Researcher: The target is a CdiI immunity protein domain-containing protein.

Target sequence: MDKTYLKDAYILSVYDYKDFEKSFLGEFLSGVVIDDETFRFRPFEQMVTSKIVSKSADEDKLEIYTHSESCYVIDADHKLIDISFVELVVMRAGAYSVDRVLEMREQLKSQNKSH

Starting antibody Fv: VH: EVQLVESGGGLVQPGGSLRLSCAASGFTIRNAFIHWVRQAPGKGLEWLGEIAPFYEYTDYADSVKGRFTISADTSKNTAYLQMNSLRAEDTAVYYCARSSISYSTLPEFYWGQGTLVTVSS VL: DIQMTQSPSSLSASVGDRVTITCRASQDIESVLAWYQQKPGKAPKLLIYSADSLESGVPSRFSGSGSGTDFTLTISSLQPEDFATYYCQQNWESPRTFGQGTKVEIK

The two are predicted to dock like this:
């Protein structure tokens, strides 16, 4: 199976927040393309995958299988983070990294605290 | 109370241009998505595009890409739809709608009442 | 782009009937689907968000179900004020797309 190799990887736990409850939408993978055997992505492209379906460990790597039937390879010591659904939408559309989205989250909090 | 009021609709000739306004009150458009949606007479709803000023983000439906431009003036709390090269099939009621960029409010569309654009000779 | 297909395009029903409208997405959208009601000359009104969550102020006879690609709006006992056109919408990704609508008419 052709694989896409990512660095700076995060497994994203994505939630939609409502007045009365928090709705889990699934896990997604964010990262920067190193190499792509599928020829879909350019090197150093920031991307977010479709929903993760399964994970398989292989030594110091983790193979991530997604709903679109793609396979991504990341380091086993990847990062984890919770993000909102709106943040996921922005990441997909604007190709923003997790770090950039977290900066924007902090800026938004500061605006809400302005006097 | 949250309100969106569309304005600027009217009669325009094919090939003409028109700018619609979406004046918001009860919230700050800098911290929202503003969407434009149209509905041709007797037809369904068609999403045209969106702007999220905080994220410096716009996107458009393929059907209007290159002809329509969405912008916002956060100092006036108003979003705009600039429509160029208008065609008869652009005749519709145009709605603006808000959705949230914050997980602490509802993410679904909150609609204005619409403004009619008629494109005819 | 994600295409949303509603079924049926129209239906006739009597007050008190149970009405079921379906919506199918061309791709998995999880539960990020809304249902709207629209009456002639009015803006759409949100009924259901996140596939199965009832919007505040909407009567409990309305319910939604489904996830992935197949979704259903149900009106358990149709009332006179429910004769309208109903739309599903995906907000999973841009462009945000609507179903073509289902007109519910008096039999």
């Amino acid at each position: 199976m052709d694989k896409t190799y990512l660095k700076d990887a995060y497994i994203l736990s994505v939630y939609d927040y409502k007045d009365f409850e928090k709705s889990f939408l699934g896990e997604f993978l964010s990262g920067v393309v190193i190499d792509d055997e599928t020829f879909r992505f350019r090197p150093f492209e920031q991307m977010v995958t479709s929903k993760i379906v399964s994970k398989s460990a292989d030594e110091d790597k983790l193979e991530i299988y997604t709903h679109s039937e793609s396979c991504y390879v990341i380091d086993a010591d990847h990062k984890l983070i919770d993000i909102s659904f709106v943040e996921l939408v922005v990441m997909r559309a604007g190709a923003y990294s997790v770090d950039r989205v977290l900066e924007m989250r902090e800026q938004l909090k500061s605006q809400n605290k302005s006097h | 109370e949250v309100q969106l009021v569309e304005s600027g609709g009217g009669l325009v000739q094919p090939g003409g241009s028109l700018r619609l306004s979406c004046a918001a009150s009860g919230f700050t458009i800098r911290n929202a998505f503003i969407h434009w949606v149209r509905q041709a007479p007797g037809k369904g709803l068609e999403w045209l595009g969106e702007i999220a000023p905080f994220y410096e983000y716009t996107d458009y439906a393929d059907s209007v890409k290159g002809r329509f431009t969405i912008s916002a003036d956060t100092s006036k709390n108003t979003a705009y739809l600039q429509m160029n090269s208008l065609r008869a099939e652009d005749t519709a009621v145009y709605y603006c709608a808000r959705s949230s960029i914050s997980y602490s409010t509802l993410p679904e569309f909150y609609w204005g009442q619409g403004t009619l654009v008629t494109v005819s000779s | 782009d994600i295409q949303m297909t509603q079924s049926p395009s129209s239906l006739s029903a009597s007050v008190g009937d149970r009405v079921t409208i379906t919506c199918r997405a061309s791709q998995d959208i999880e539960s990020v689907l809304a249902w709207y009601q629209q009456k002639p000359g009015k803006a759409p009104k949100l009924l259901i968000y996140s596939a199965d969550s009832l919007e505040s102020g909407v009567p409990s006879r309305f319910s939604g179900s489904g996830s992935g690609t197949d979704f259903t709006l149900t009106i358990s006992s149709l009332q006179p004020e429910d004769f309208a056109t109903y739309y599903c919408q995906q907000n999973w990704e841009s462009p945000r797309t609507f179903g073509q609508g289902t007109k519910v008419e008096i039999k």

Modeller: All structures and binding effects here are computed predictions, and none is measured.

Researcher: Numbering each chain sequentially, what does light Asn91Leu do in CDR-L3?

Modeller: The asparagine grazes target Phe85 and Val89. With leucine the modelled interface improves, and this variant becomes the parent. Leucine only brushes Phe85, but heavy Leu106 now rests against that ring, so a nonpolar neighbour may help CDR-H3 settle there.

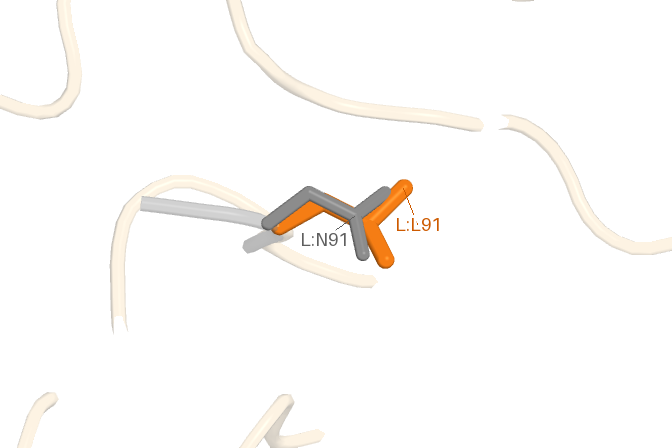
Light Asn91Leu, with the old side chain gray and the new one orange; target residues, blue in other close-ups, are too distant to draw. Throughout, dashed lines are the polar contacts of just the one model drawn; only those that persist from model to model count as bonds in the text.

Researcher: What about heavy Tyr55Leu in CDR-H2?

Modeller: The tyrosine lies against target Val86, Val90 and Met104, and its backbone hydrogen-bonds to target Tyr96. The variant greatly underperforms the parent in silico. No reliable pose emerges, but leucine probably cannot cover this hydrophobic patch as a broad ring does.

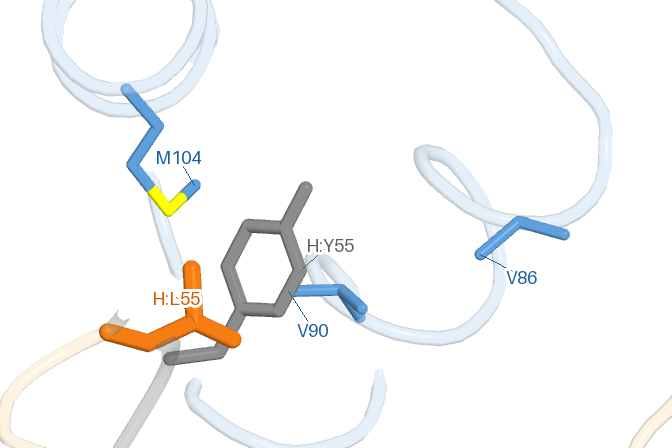
Heavy Tyr55Leu beside target Val86, Val90 and Met104.

Researcher: And heavy Tyr55Phe/Ser102Asp/Tyr103Arg?

Modeller: Heavy Tyr55 covers that same patch. In CDR-H3, Ser102 skims target Val86, while Tyr103 meets target Tyr17, Ser84, Glu87 and Arg105. The modelled interaction gets much weaker, with no dependable pose. Two new charges may disturb the loop, though no single substitution can be blamed.

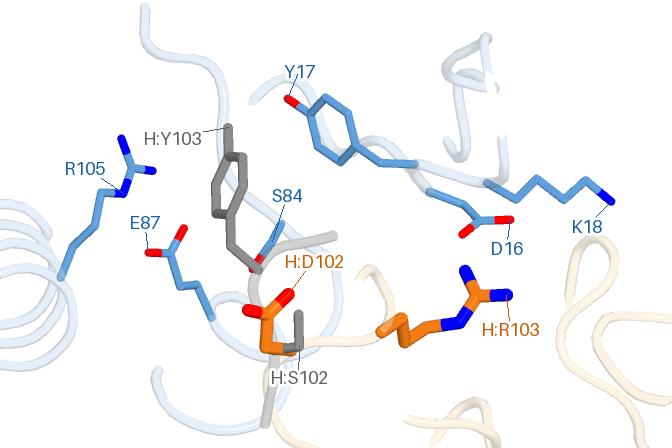
Heavy Ser102Asp/Tyr103Arg laid onto the parent's pose, near target Asp16, Tyr17, Lys18, Ser84, Glu87 and Arg105.

Researcher: How does heavy Phe54Gln fare?

Modeller: This CDR-H2 ring sits on helical target residues Met104, Gln107 and Leu108. The modelled interface deteriorates sharply, and the antibody cannot be placed with confidence. A flexible, polar amide is probably a poor match for the methionine and leucine.

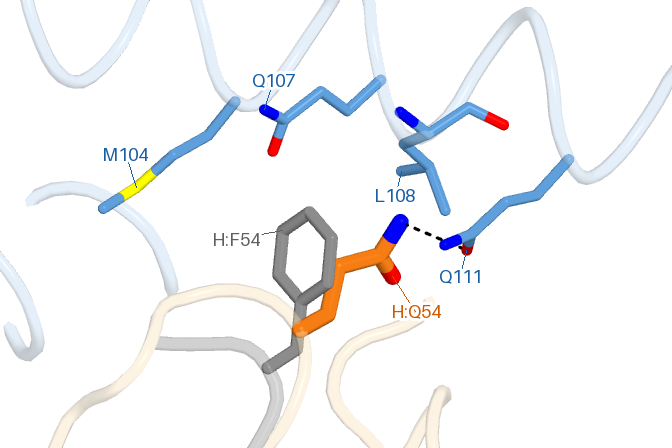
Heavy Phe54Gln with target Met104, Gln107, Leu108 and Gln111.

Researcher: What happens with heavy Phe109Tyr in CDR-H3?

Modeller: The phenylalanine has no persistent target contact. This variant outperforms the parent in silico and replaces it. Tyrosine also stays off the target, but light Val32 gains packing with target Leu25, and light Ser50 a hydrogen bond to target Asp16. Heavy Leu106 and Pro107 leave target Phe85, so that packing seems dispensable. The benefit is presumably indirect.

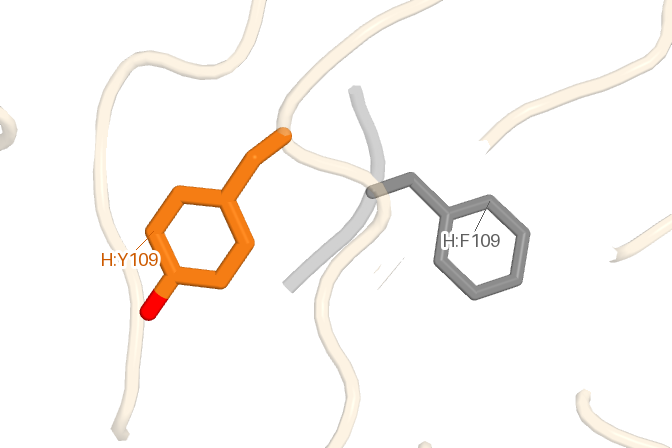
Heavy Phe109Tyr, with the old binder laid onto the new pose and no target residue near enough to draw.

Researcher: And heavy Ile101Tyr, in the same loop?

Modeller: Isoleucine leans on target Leu108. The modelled interaction gets weaker, so the parent stays. Tyrosine merely grazes target Asn112, although light Glu30 gains packing with target Lys51. The larger ring seems unable to reproduce the compact contact between two aliphatic side chains.

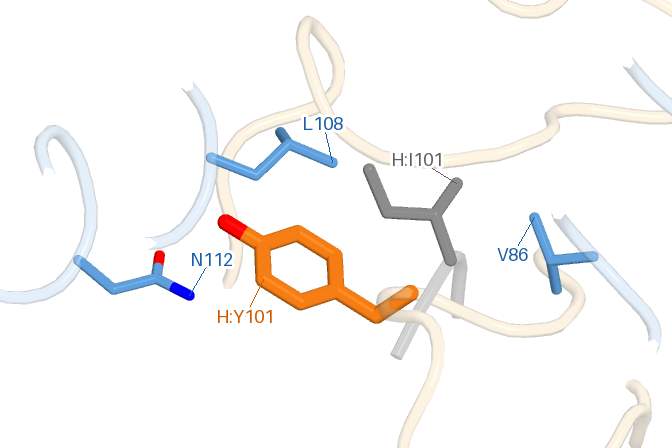
Heavy Ile101Tyr near target Val86, Leu108 and Asn112.

Researcher: What of heavy Glu56Trp/Thr105Lys with light Val32Met?

Modeller: Heavy Glu56 brushes target Tyr96, heavy Thr105 sits against target Asp16, and light Val32 against target Leu25 and Phe85. In silico, the combination underperforms badly and yields no trustworthy pose. All three side chains grow, so crowding is plausible, but their effects cannot be separated.

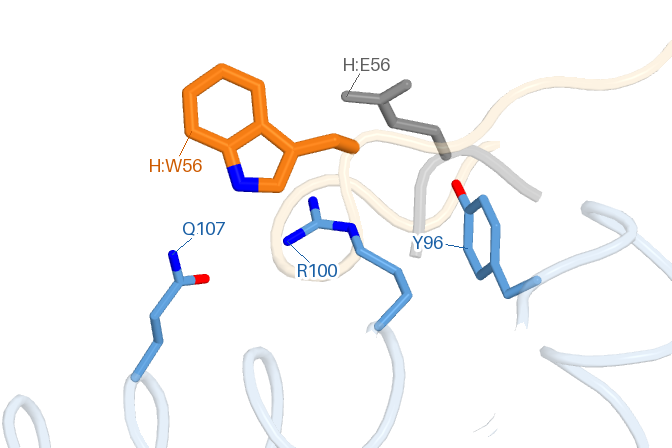
Heavy Glu56Trp with target Tyr96, Arg100 and Gln107.

Researcher: What does heavy Glu108Ile do?

Modeller: This CDR-H3 glutamate makes no lasting contact with the target. The modelled interface improves, and the substitution is carried forward. Isoleucine makes none either, so the contacts do not explain the gain.

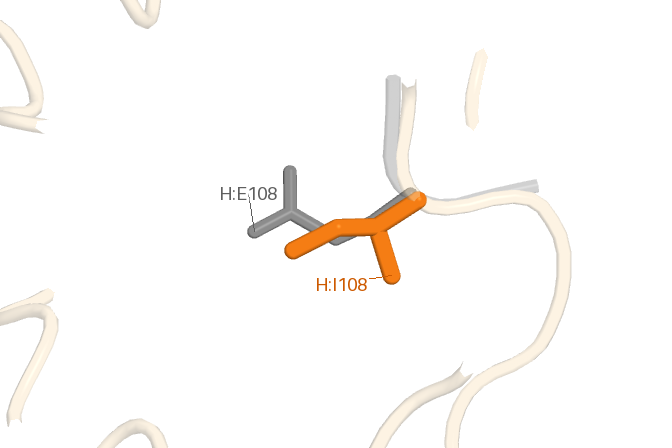
Heavy Glu108Ile, with no target residue close enough to show.

Researcher: How about heavy Tyr55Phe alone?

Modeller: Tyrosine still covers target Val86, Val90 and Met104. The modelled interaction is essentially unchanged, and the parent stays. Phenylalanine trades target Val86 for Leu108 and keeps the backbone bond to target Tyr96, while heavy Ser104 gains a hydrogen bond to target Asp16. Given the leucine result, the ring seems to matter more than the hydroxyl. Suspicion in the earlier triple shifts toward heavy Ser102Asp/Tyr103Arg, though the parent differs.

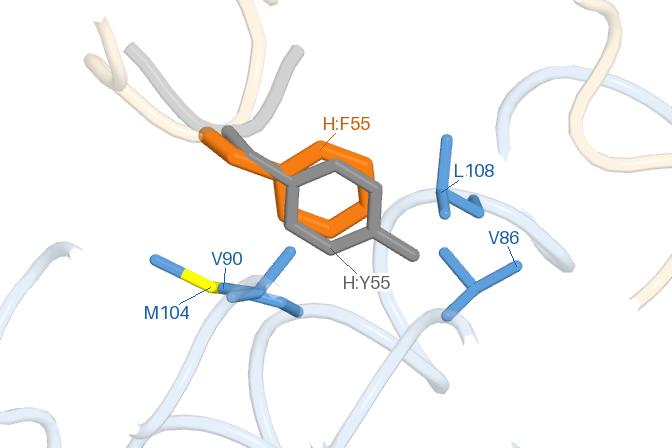
Heavy Tyr55Phe among target Val86, Val90, Met104 and Leu108.

Researcher: And light Ser31Asp in CDR-L1?

Modeller: Serine just reaches target Leu25. Here the modelled interface deteriorates. Aspartate forms a salt bridge with target Lys18 but also sits near target Asp16. Repulsion between the acids may outweigh both that bridge and the contacts gained elsewhere.

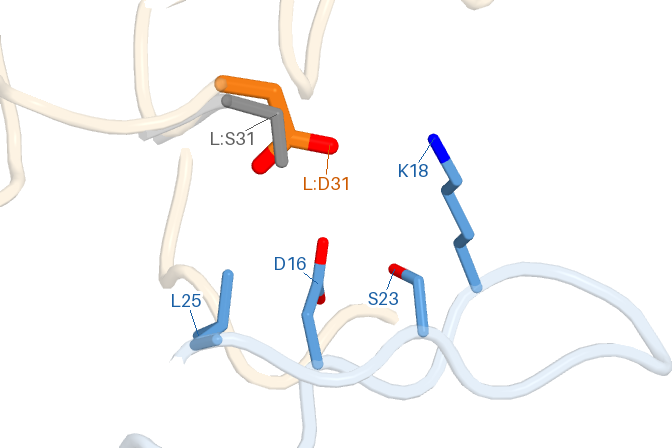
Light Ser31Asp beside target Asp16, Lys18, Ser23 and Leu25.

Researcher: What follows from heavy Arg30Leu in CDR-H1?

Modeller: Arginine has only a glancing contact with target Gln111. The variant performs about like the parent in silico and is not kept. Leucine finds no steady partner, suggesting that this position is peripheral.

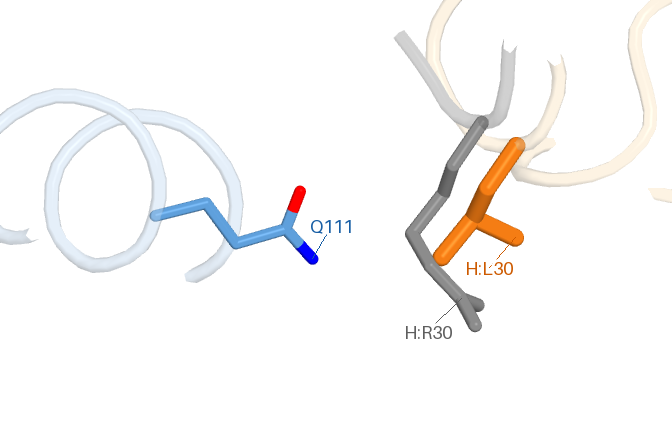
Heavy Arg30Leu near target Gln111.

Researcher: What about heavy Glu56Arg/Tyr103Ala with light Arg96Leu?

Modeller: In this parent all three touch the target only faintly: heavy Glu56 at Tyr96, heavy Tyr103 at Asp16, Tyr17 and Lys18, and light Arg96 at Val89. The modelled interaction gets stronger, making this the new parent.

Heavy Arg56 and Ala103 keep those faint contacts, and light Leu96 has no steady one. However, the backbone of heavy Ser104 gains hydrogen bonds to target Asp16 and to the backbone of target Val86. Some CDR-H2 packing is lost, as is a bond from light Ser53 to target Lys18. The small alanine may let CDR-H3 seat more closely, but the credit belongs to the combination.

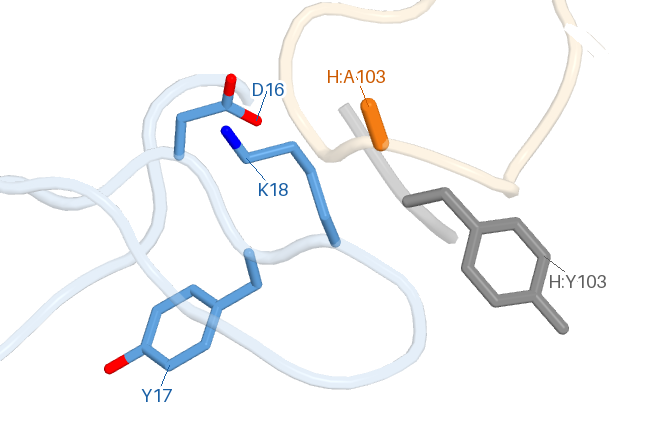
Heavy Tyr103Ala with target Asp16, Tyr17 and Lys18.

Researcher: How does heavy Leu106Trp fare in CDR-H3?

Modeller: Leucine rests on target Val86. With tryptophan, the modelled interface deteriorates severely. The ring reaches both Val86 and Val89 of the target, and other contacts appear, yet heavy Ser104 loses both new backbone bonds. The bulk probably displaces the loop, at a cost that extra packing cannot repay.

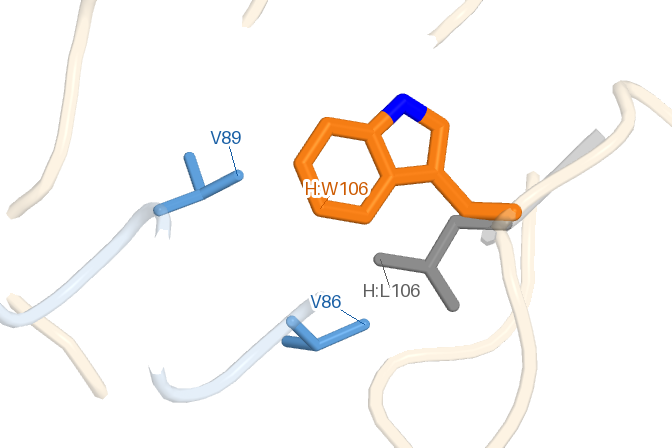
Heavy Leu106Trp beside target Val86 and Val89.

Researcher: And heavy Ala103Leu?

Modeller: Alanine skims target Asp16, Tyr17 and Lys18. This variant underperforms in silico. Leucine brushes only Tyr17, and the same two heavy Ser104 bonds disappear, although the backbone of light Trp92 gains one to target Arg92. This supports the idea that a small residue at heavy 103 lets the neighbouring backbone approach the target.

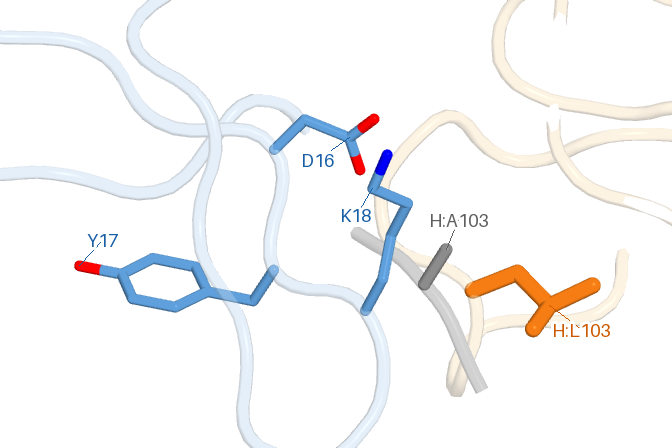
Heavy Ala103Leu near target Asp16, Tyr17 and Lys18.

Researcher: What does heavy Phe54Tyr do?

Modeller: Phenylalanine lies across target Met104, Gln107 and Leu108. The modelled interaction gets weaker. Tyrosine keeps the Met104 and Leu108 packing and hydrogen-bonds to the Met104 backbone, but loses Gln107. Despite gains elsewhere, including a salt bridge from light Asp52 to target Lys18, heavy Ser104 loses its backbone bonds to target Asp16, Tyr17 and Val86. Accommodating the hydroxyl may shift the antibody enough to unseat CDR-H3.

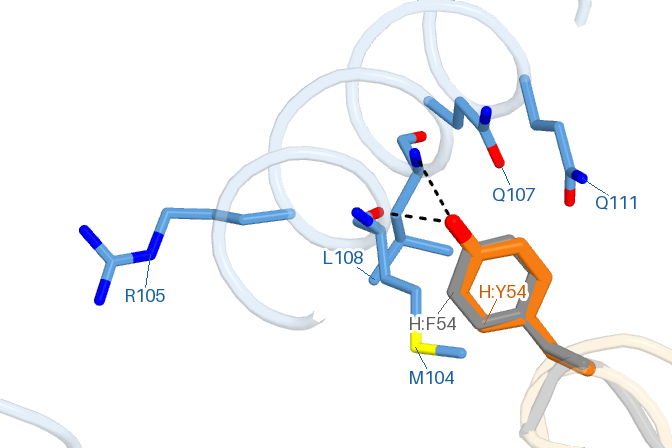
Heavy Phe54Tyr with target Met104, Arg105, Gln107, Leu108 and Gln111.

Researcher: Which design is best overall?

Modeller: The one carrying heavy Glu56Arg/Tyr103Ala/Glu108Ile/Phe109Tyr and light Asn91Leu/Arg96Leu. It far outperforms the starting antibody in silico, and its interface is confidently predicted.

Its sequence: VH: EVQLVESGGGLVQPGGSLRLSCAASGFTIRNAFIHWVRQAPGKGLEWLGEIAPFYRYTDYADSVKGRFTISADTSKNTAYLQMNSLRAEDTAVYYCARSSISASTLPIYYWGQGTLVTVSS VL: DIQMTQSPSSLSASVGDRVTITCRASQDIESVLAWYQQKPGKAPKLLIYSADSLESGVPSRFSGSGSGTDFTLTISSLQPEDFATYYCQQLWESPLTFGQGTKVEIK

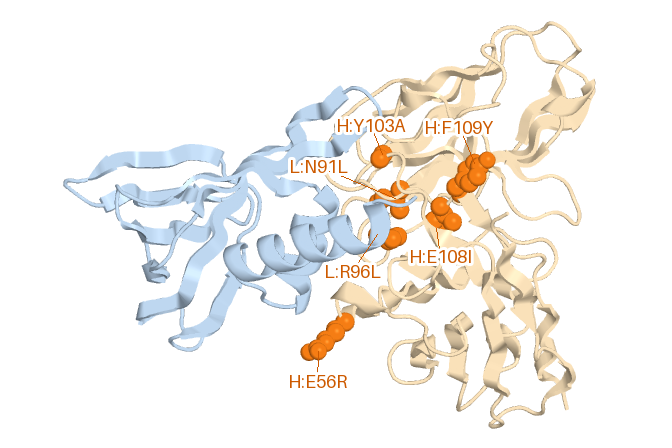
The final complex, with the target pale blue, the binder pale orange and side chains that differ from the start as orange spheres.

Researcher: What does this target want from a binder?

Modeller: The predictions favor aromatic rings on its hydrophobic helical surface: phenylalanine at heavy 54 against target Met104 and Leu108, and tyrosine or phenylalanine at heavy 55 against target Val90 and Met104.

In CDR-H3 they favor heavy Ser104 hydrogen-bonding to target Tyr15, Asp16, Tyr17 and Val86, with a small residue at heavy 103 and moderately sized aliphatic ones at heavy 101 and 106. Light Val32 and Trp92 cover target Leu25, Phe28 and Phe85, while light Ser50 bonds to target Asp16 and light Glu30 pairs with target Lys51, though no variant isolates those four positions.

The predicted gains come from positions with little direct contact, so these are worth varying while the main contacts are preserved. The models argue against losing either of those CDR-H2 rings, adding a hydroxyl at heavy 54, enlarging heavy 101, 103 or 106, or placing an acid at light 31 beside target Asp16.